The target is peptide chain release factor 1 from Flavobacteriales, possibly a single domain of this protein, which ends translation at stop codons. The site is a largely helical surface where small hydrophobic patches lie among polar and charged side chains. The binder is a 63-residue minibinder that meets it with two helices. Nothing here rests on a binding experiment: all structures and outcomes are computed.

Target sequence: MSEALDPRIAKLKERIDAWKSKVEGFEKEYSSNEADAVYGRFDRVENMKKNVARLEEYFNEIQGKAGAEYIQISNQMEAYFISLDISEHKLPLNVLQQDPKGA

Starting binder sequence: SLRELAERMIPRMREIVRENVEANARSMSDEEAEEMRQEMDEAMDSEAESLREEFAEAEEASS

This is the structural model for those sequences.
């Protein structure tokens, strides 16, 4: 176990932790809204949680990898990041999509 | 080569993304699901182009 992370590994951890926090926030928001349960938004958040868990597993697997193995695992991880990004953009989150930071 | 690795990885990445889009599509209207699939295709085309360029640069740097 490295006491200091490779900058590439540290960035992956930051991305995973950010998504984990964001998905937990979605779960809390959707679990308190009856219409969201009807439209199955909670099931989509559950799938996003599975993707975060898979990213954490890949993060453990990528430790100590180099060359082609590193590239292969990191690209698989990137596919899950893309999946999470698309899933977030397609959640009908009218409150979040109104950009409260702009108000 | 790194370029050959990139060409093999792109279809695997598309499949992972597609599986996740289809899992989300089960709780969407057919119209929303089709839009999500089109958004997936656009994102993966852009990502594939970026990965090919990135791996080509890495291959040159390592040779």
């Amino acid at each position: 176990m490295s006491e200091a992370l490779d900058p590439r590994i540290a960035k992956l951890k930051e991305r995973i932790d950010a998504w984990k926090s964001k998905v937990e926030g979605f779960e809390k928001e959707y679990s308190s809204n009856e219409a969201d349960a009807v439209y199955g938004r909670f099931d989509r958040v559950e799938n996003m949680k599975k993707n975060v868990a898979r990213l954490e597993e890949y993060f453990n697997e990528i430790q100590g990898k180099a060359g082609a193995e590193y590239i292969q695992i990191s690209n698989q991880m990137e596919a899950y990041f893309i999946s999470l990004d698309i899933s977030e953009h397609k959640l009908p989150l009218n409150v979040l999509q109104q950009d409260p930071k702009g108000a | 080569s790194l370029r050959e690795l990139a060409e093999r990885m792109i279809p695997r990445m598309r499949e992972i993304v597609r599986e996740n889009v289809e899992a989300n599509a089960r709780s969407m209207s057919d119209e929303e699901a089709e839009e999500m699939r089109q958004e997936m295709d656009e994102a993966m085309d852009s990502e594939a182009e970026s990965l090919r360029e990135e791996f080509a640069e890495a291959e040159e740097a390592s040779s």

At the start, binder helix 1 runs from target A68 and I71, past A79 and S83, to R44 and G40. Helix 2 returns along target K90, I86 and I82. Edits always refer to the binder, and each design is built on, and compared with, the best design so far.

## Design 1: S27Y

Binder S27, late in helix 1, rests on target G40 and hydrogen-bonds to R44. Replacing it with tyrosine is predicted to weaken binding, and the edit is dropped. No reliable binding pose emerges, so the cause is uncertain; the large ring may be hard to accommodate in this setting.

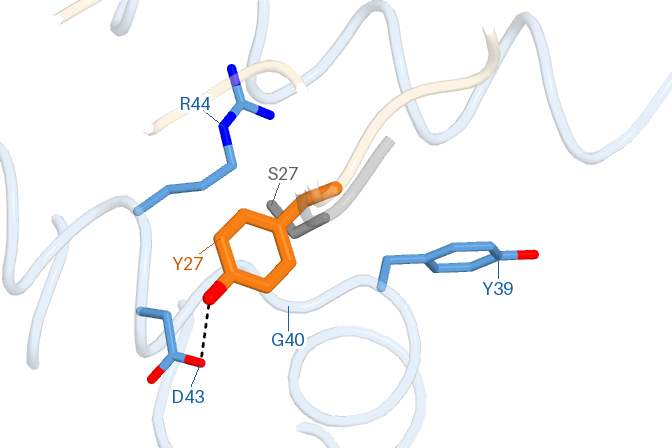
S27Y beside target Y39, G40, D43 and R44, with the old side chain gray, the new one orange and target residues blue. In every panel, a dashed line is a polar contact in that particular model; the text goes by what most predictions agree on, which may be fewer bonds.

## Design 2: I16V

In helix 1, binder I16 packs against target Q76, A79 and Y80. The calculation disfavors valine here, and the complex cannot be placed with confidence. Valine is a carbon shorter and may fill less of this patch while offering no polar interaction in return.

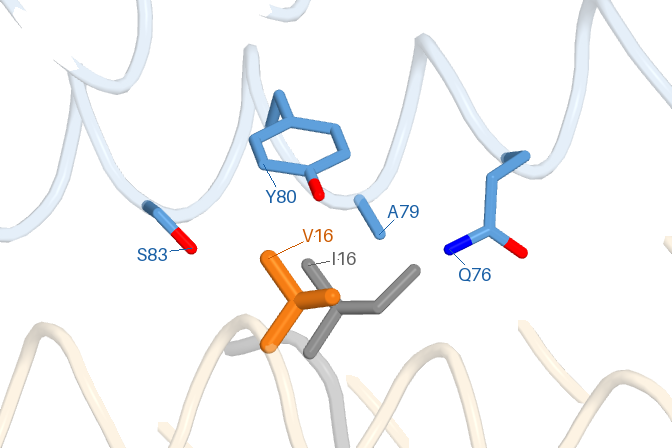
I16V with target Q76, A79, Y80 and S83.

## Design 3: N20I

Binder N20, a turn further along, hydrogen-bonds to target N47 and N51 and lies against S83. The isoleucine version is predicted to weaken binding. Its pose is uncertain, but a branched hydrocarbon plausibly suits these polar neighbors poorly, since it can neither donate nor accept a hydrogen bond.

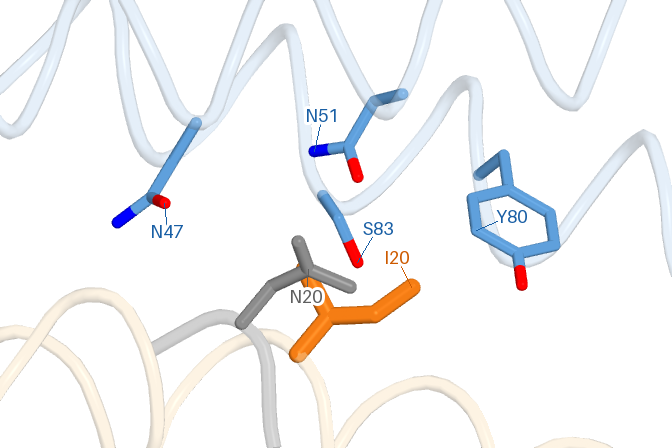
N20I with target N47, N51, Y80 and S83.

## Design 4: M13I

Binder M13 reaches from helix 1 to target N75, E78 and A79. M13I is disfavored by the calculation and yields no dependable pose. Isoleucine remains hydrophobic but is shorter and branches near the backbone, which suggests that methionine's reach and flexibility matter.

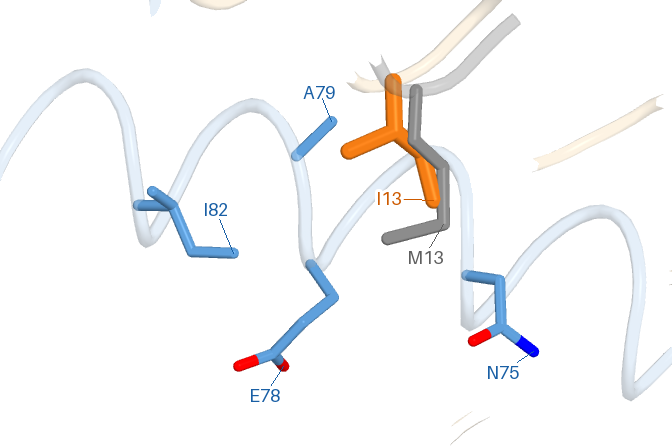
M13I with target N75, E78, A79 and I82.

## Design 5: F55E

Near the end of helix 2, binder F55 leans on target I71. Exchanging it for glutamate leaves predicted binding about the same, and the starting design is retained. E55 makes no lasting contact with the target, so the ring apparently contributes little at this edge.

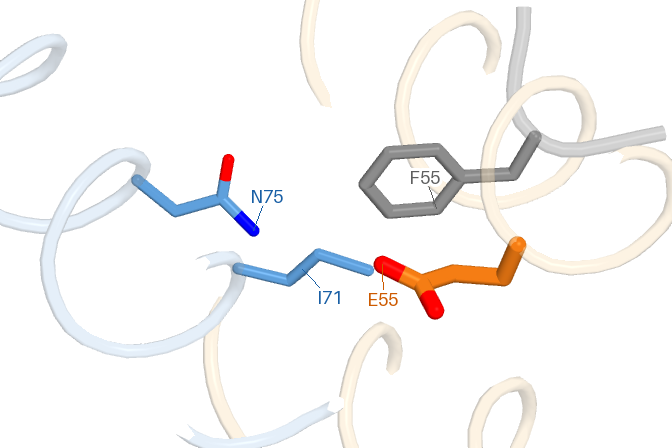
F55E with target I71 and N75.

## Design 6: E47D

Binder E47, in helix 2, packs on target I82 and sits close to the like-charged E78. Shortening it to aspartate is predicted to weaken binding. No trustworthy pose is available, but aspartate keeps the negative charge while offering less hydrocarbon to I82 and supporting a helix less well.

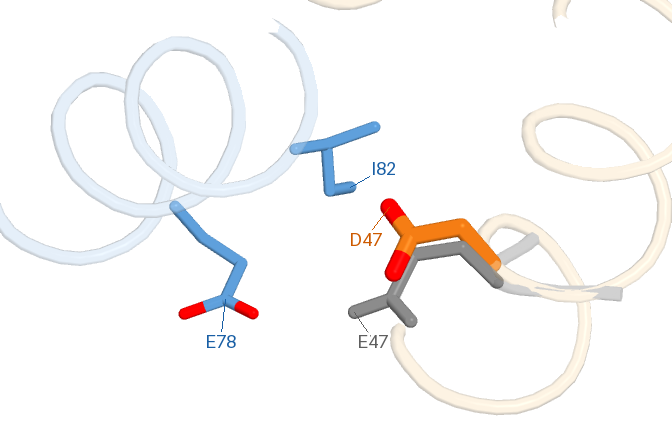
E47D with target E78 and I82.

## Design 7: E47R

This edit gives arginine to the same binder position, where glutamate faces target E78 and I82. The calculation strongly favors it, and it becomes the best design so far.

R47 hydrogen-bonds to target N75 and packs along E78 and I82. The likely gain is that a positive charge replaces a repulsive one while a long stem still covers I82, although no salt bridge is seen. Elsewhere, binder A23 gains contact with target N47, and binder L5 leaves target A68 and I71.

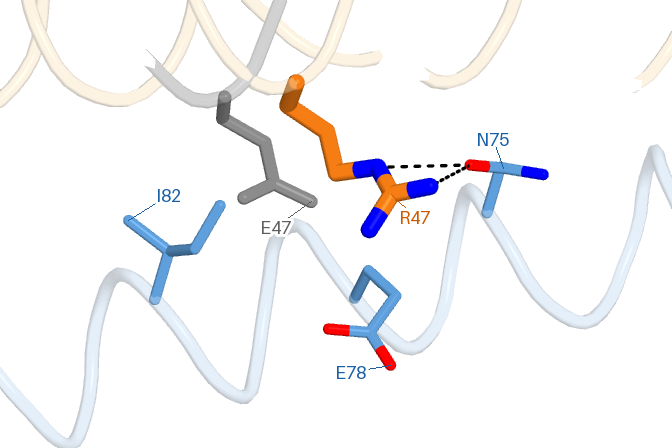
E47R with target N75, E78 and I82.

## Design 8: F55M

With R47 in place, binder F55 touches target A68 and I71. Methionine at this position is predicted to strengthen binding and is carried forward. M55 contacts only I71, but binder L5 regains target A68 and I71, and binder I16 regains target Q76. A flexible side chain may let helix 1 settle more closely than the ring does.

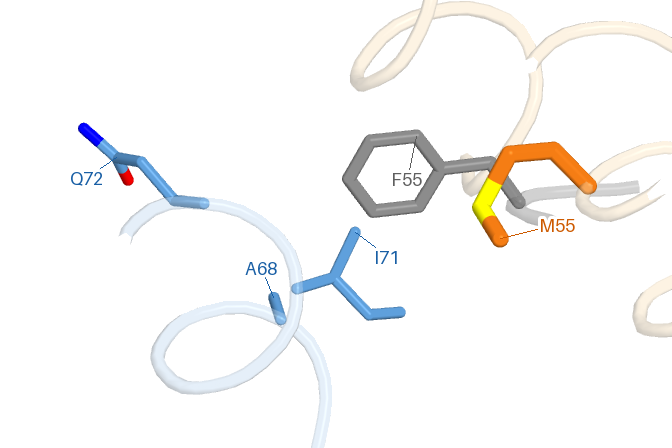
F55M with target A68, I71 and Q72.

## Design 9: N20D/E35N/M36R/L51N

Binder N20 hydrogen-bonds to target N47, N51 and S83. In helix 2, E35 forms a salt bridge with target K90, M36 packs on I86 and K90, and L51 lies on N75. Together, the edits are predicted to weaken binding greatly and are discarded.

No convincing pose remains. Removing an acid and adding arginine beside target K90 could turn attraction into repulsion, but no single edit can be blamed.

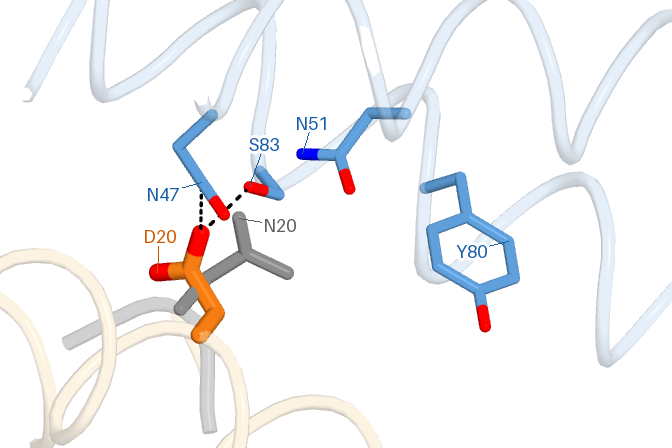
N20D with target N47, N51, Y80 and S83.

## Design 10: M13S

Binder M13 now covers target N75 and A79. The calculation disfavors its replacement by serine. S13 hydrogen-bonds to N75 but leaves A79, and binder L51 loses its contact with target N75. The new bond apparently does not repay the lost packing.

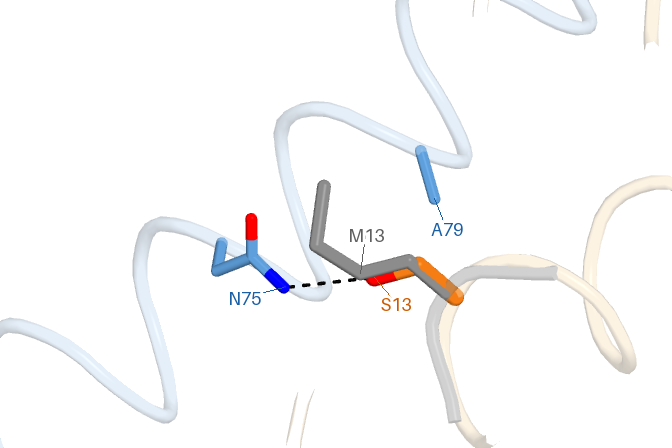
M13S with target N75 and A79.

## Design 11: M13G

Here glycine removes the binder side chain that lies over target N75 and A79. Predicted binding weakens, so M13 stays. G13 only grazes A79, although binder M9 picks up target N75. Lost packing again seems likely, perhaps compounded by glycine's tendency to loosen helices.

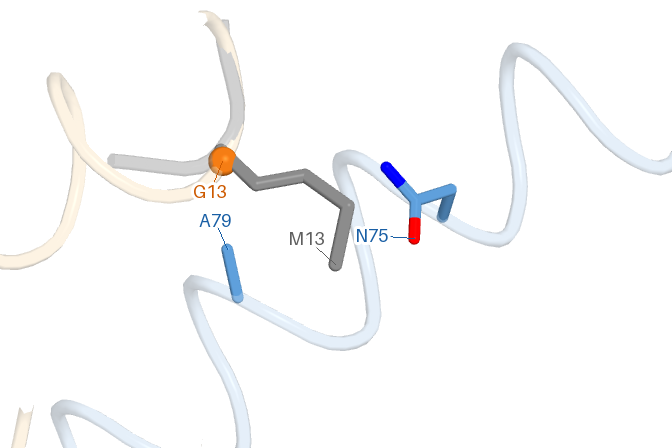
M13G with target N75 and A79.

## Design 12: M13S/I16T/N24D/M55A

Binder M13 packs on target N75 and A79, I16 on Q76, A79 and Y80, and M55 on I71. Binder N24, in helix 1, only brushes target R44, N47 and S87. The combination is neither favored nor disfavored by the calculation and is not adopted.

S13 hydrogen-bonds to target N75, T16 to Q76, and D24 to N47 and S87, while A55 scarcely reaches I71. Binder N20 loses its bonds to target N47 and N51. Since M13S alone is disfavored, something among the other edits probably offsets it.

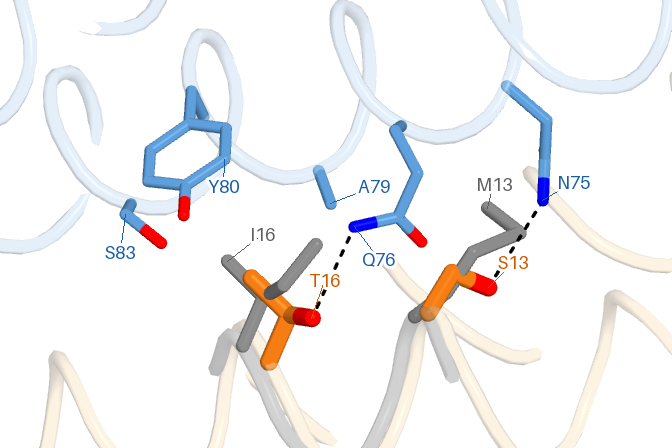
I16T and M13S with target N75, Q76, A79, Y80 and S83.

## Design 13: E35L/M40F/A43V/M55K

All these edits lie in helix 2. Binder E35 pairs with target K90, M40 packs on S83 and I86, A43 lightly touches I82 and I86, and M55 meets I71. The calculation heavily disfavors the set and finds no reliable pose. Leucine cannot keep the salt bridge, and bulkier residues at 40 and 43 may crowd the interface, but their separate effects are unknown.

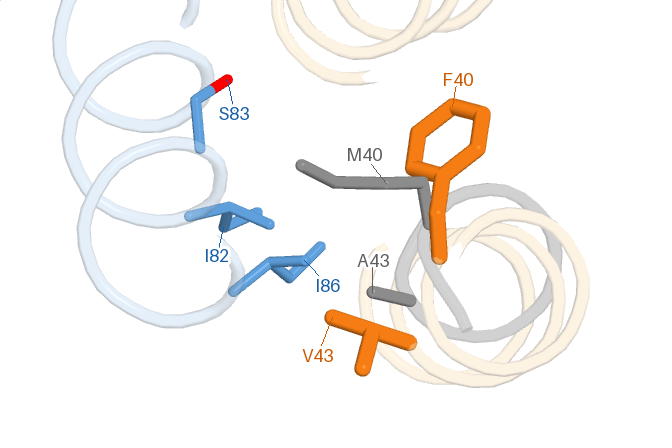
M40F and A43V with target I82, S83 and I86.

## Design 14: N24R

Binder N24 makes only glancing contact with target R44, N47 and S87. Arginine in its place is predicted to weaken binding. R24 packs against target R44, bringing positive charges together, and binder S27 loses contact with target G40. Repulsion is the likely cost.

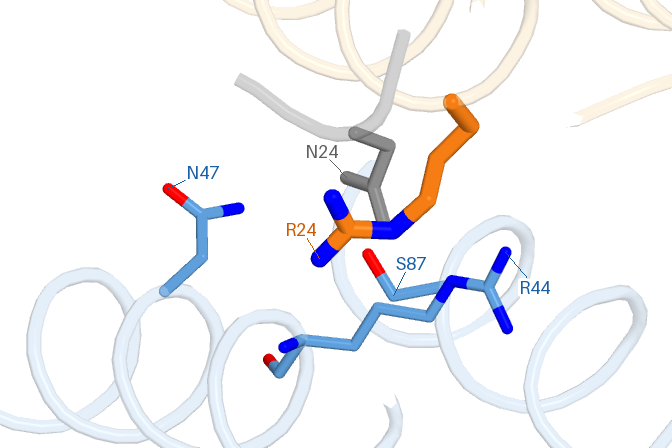
N24R with target R44, N47 and S87.

## Design 15: N20S/A23Q/S27Y/M55Y

Binder N20 bonds to target N47, N51 and S83, A23 rests on N47, S27 meets G40 and R44, and M55 touches I71. This group is disfavored by the calculation and set aside.

The binder shifts. S20 hydrogen-bonds to target N47 and S87, Q23 to the D43 backbone, Y27 to D43, and Y55 to the backbone of A68 and Q72. Y27 also packs on target Y39, G40 and R44. However, binder L5 and I16 lose contacts, so the new bonds may come at the expense of helix 1 packing.

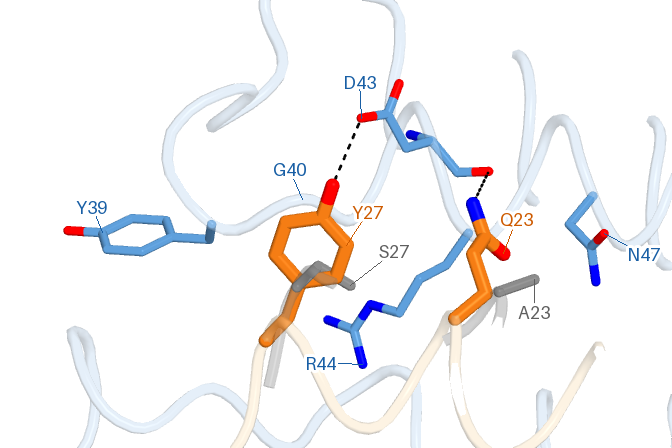
S27Y and A23Q with target Y39, G40, D43, R44 and N47.

## Design 16: N20D/A23Q/E39D/L51H

Binder N20 and A23 both meet target N47, with N20 also bonding to N51 and S83. In helix 2, E39 packs on target I86 and pairs with K90, while L51 touches N75. A large weakening of binding is predicted, and the edits are rejected.

D20 keeps the bonds to target N47 and N51, and D39 keeps the salt bridge but leaves I86. Q23 and H51 find no stable partner, and binder M40 loses target S83 and I86. Reduced packing may explain the outcome, though no edit is isolated.

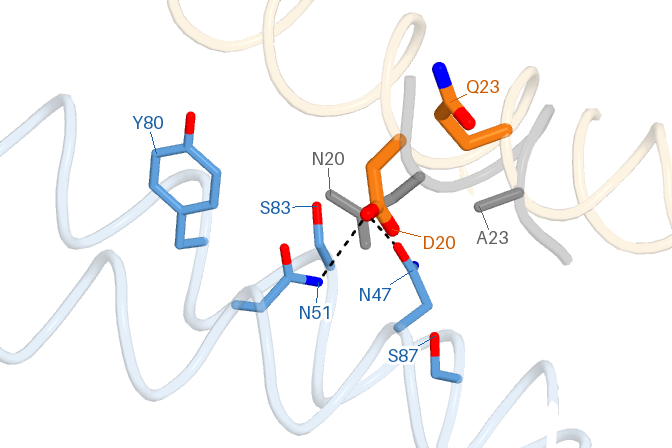
N20D and A23Q with target N47, N51, Y80, S83 and S87.

## Design 17: I16T/N24D/S27Q/E32D

Binder I16 packs on target Q76, A79 and Y80, N24 skims R44, N47 and S87, and S27 contacts G40 and R44. Binder E32, early in helix 2, has no steady partner. The calculation favors this set, making it the best design so far.

T16 keeps contact with target A79 and Y80 and hydrogen-bonds to Q76, which the similarly sized valine cannot do. D24 bonds to target N47 and S87 and lies against R44, where its negative charge should be welcome. Q27 spreads over target G40, D43 and R44, while D32 just reaches N94. Binder N20 again gives up its bonds to target N47 and N51. Better polar matching is a plausible explanation, but the credit belongs to the group.

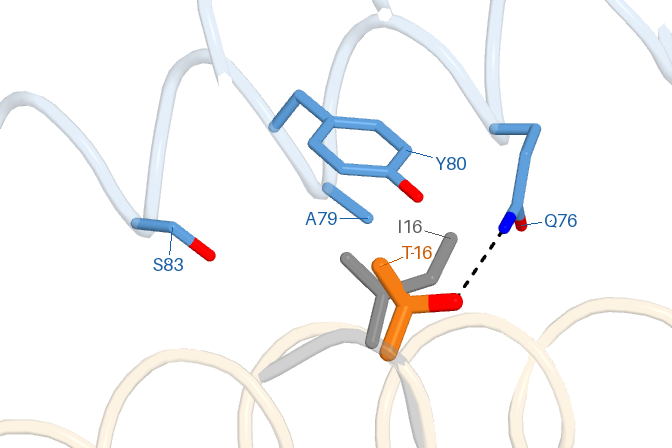
I16T with target Q76, A79, Y80 and S83.

## Design 18: M44L

Binder M44, in helix 2, has only marginal contact with target I82. Leucine brings no clear change in predicted binding and is not kept. L44 has no persistent target contact, consistent with a minor role for this position.

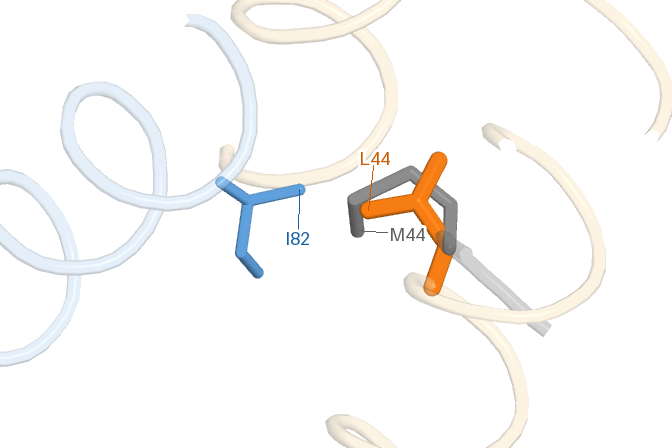
M44L with target I82.

## What the target wants

Design 17 is the best overall. It carries I16T/N24D/S27Q/E32D/E47R/F55M, has a confidently modelled interface, and is predicted to bind far more strongly than the start.

Final binder sequence: SLRELAERMIPRMRETVRENVEADARQMSDEDAEEMRQEMDEAMDSRAESLREEMAEAEEASS

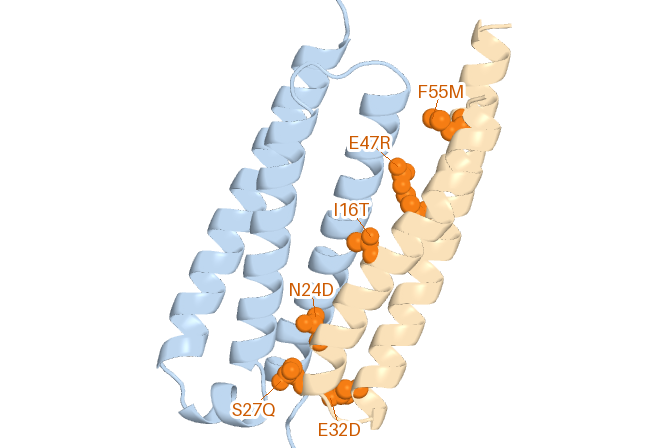
The final complex, with the target pale blue, the binder pale orange and side chains that differ from the start as orange spheres.

The predictions favor hydrophobic packing from binder L5, M9, M13 and V17 along target A68, I71, A79 and I82. Position 13 prefers long, flexible methionine to isoleucine, serine or glycine. At position 55, beside target I71, methionine is favored over phenylalanine.

The clearest preference is for a long, positive side chain at binder position 47, beside target E78 and within reach of N75 and I82. Binder N20 is best left polar. Threonine at 16, aspartate at 24 and glutamine at 27 are favored as part of a set, facing target Q76 and the region around R44, N47 and S87. Binder E35, M36 and E39 cover target I86 and K90, and the heavily disfavored combinations all disturb this group, though always alongside other edits.

The predictions argue against placing like charges beside target E78 or R44, putting tyrosine at binder position 27, and giving up established packing merely to add hydrogen bonds.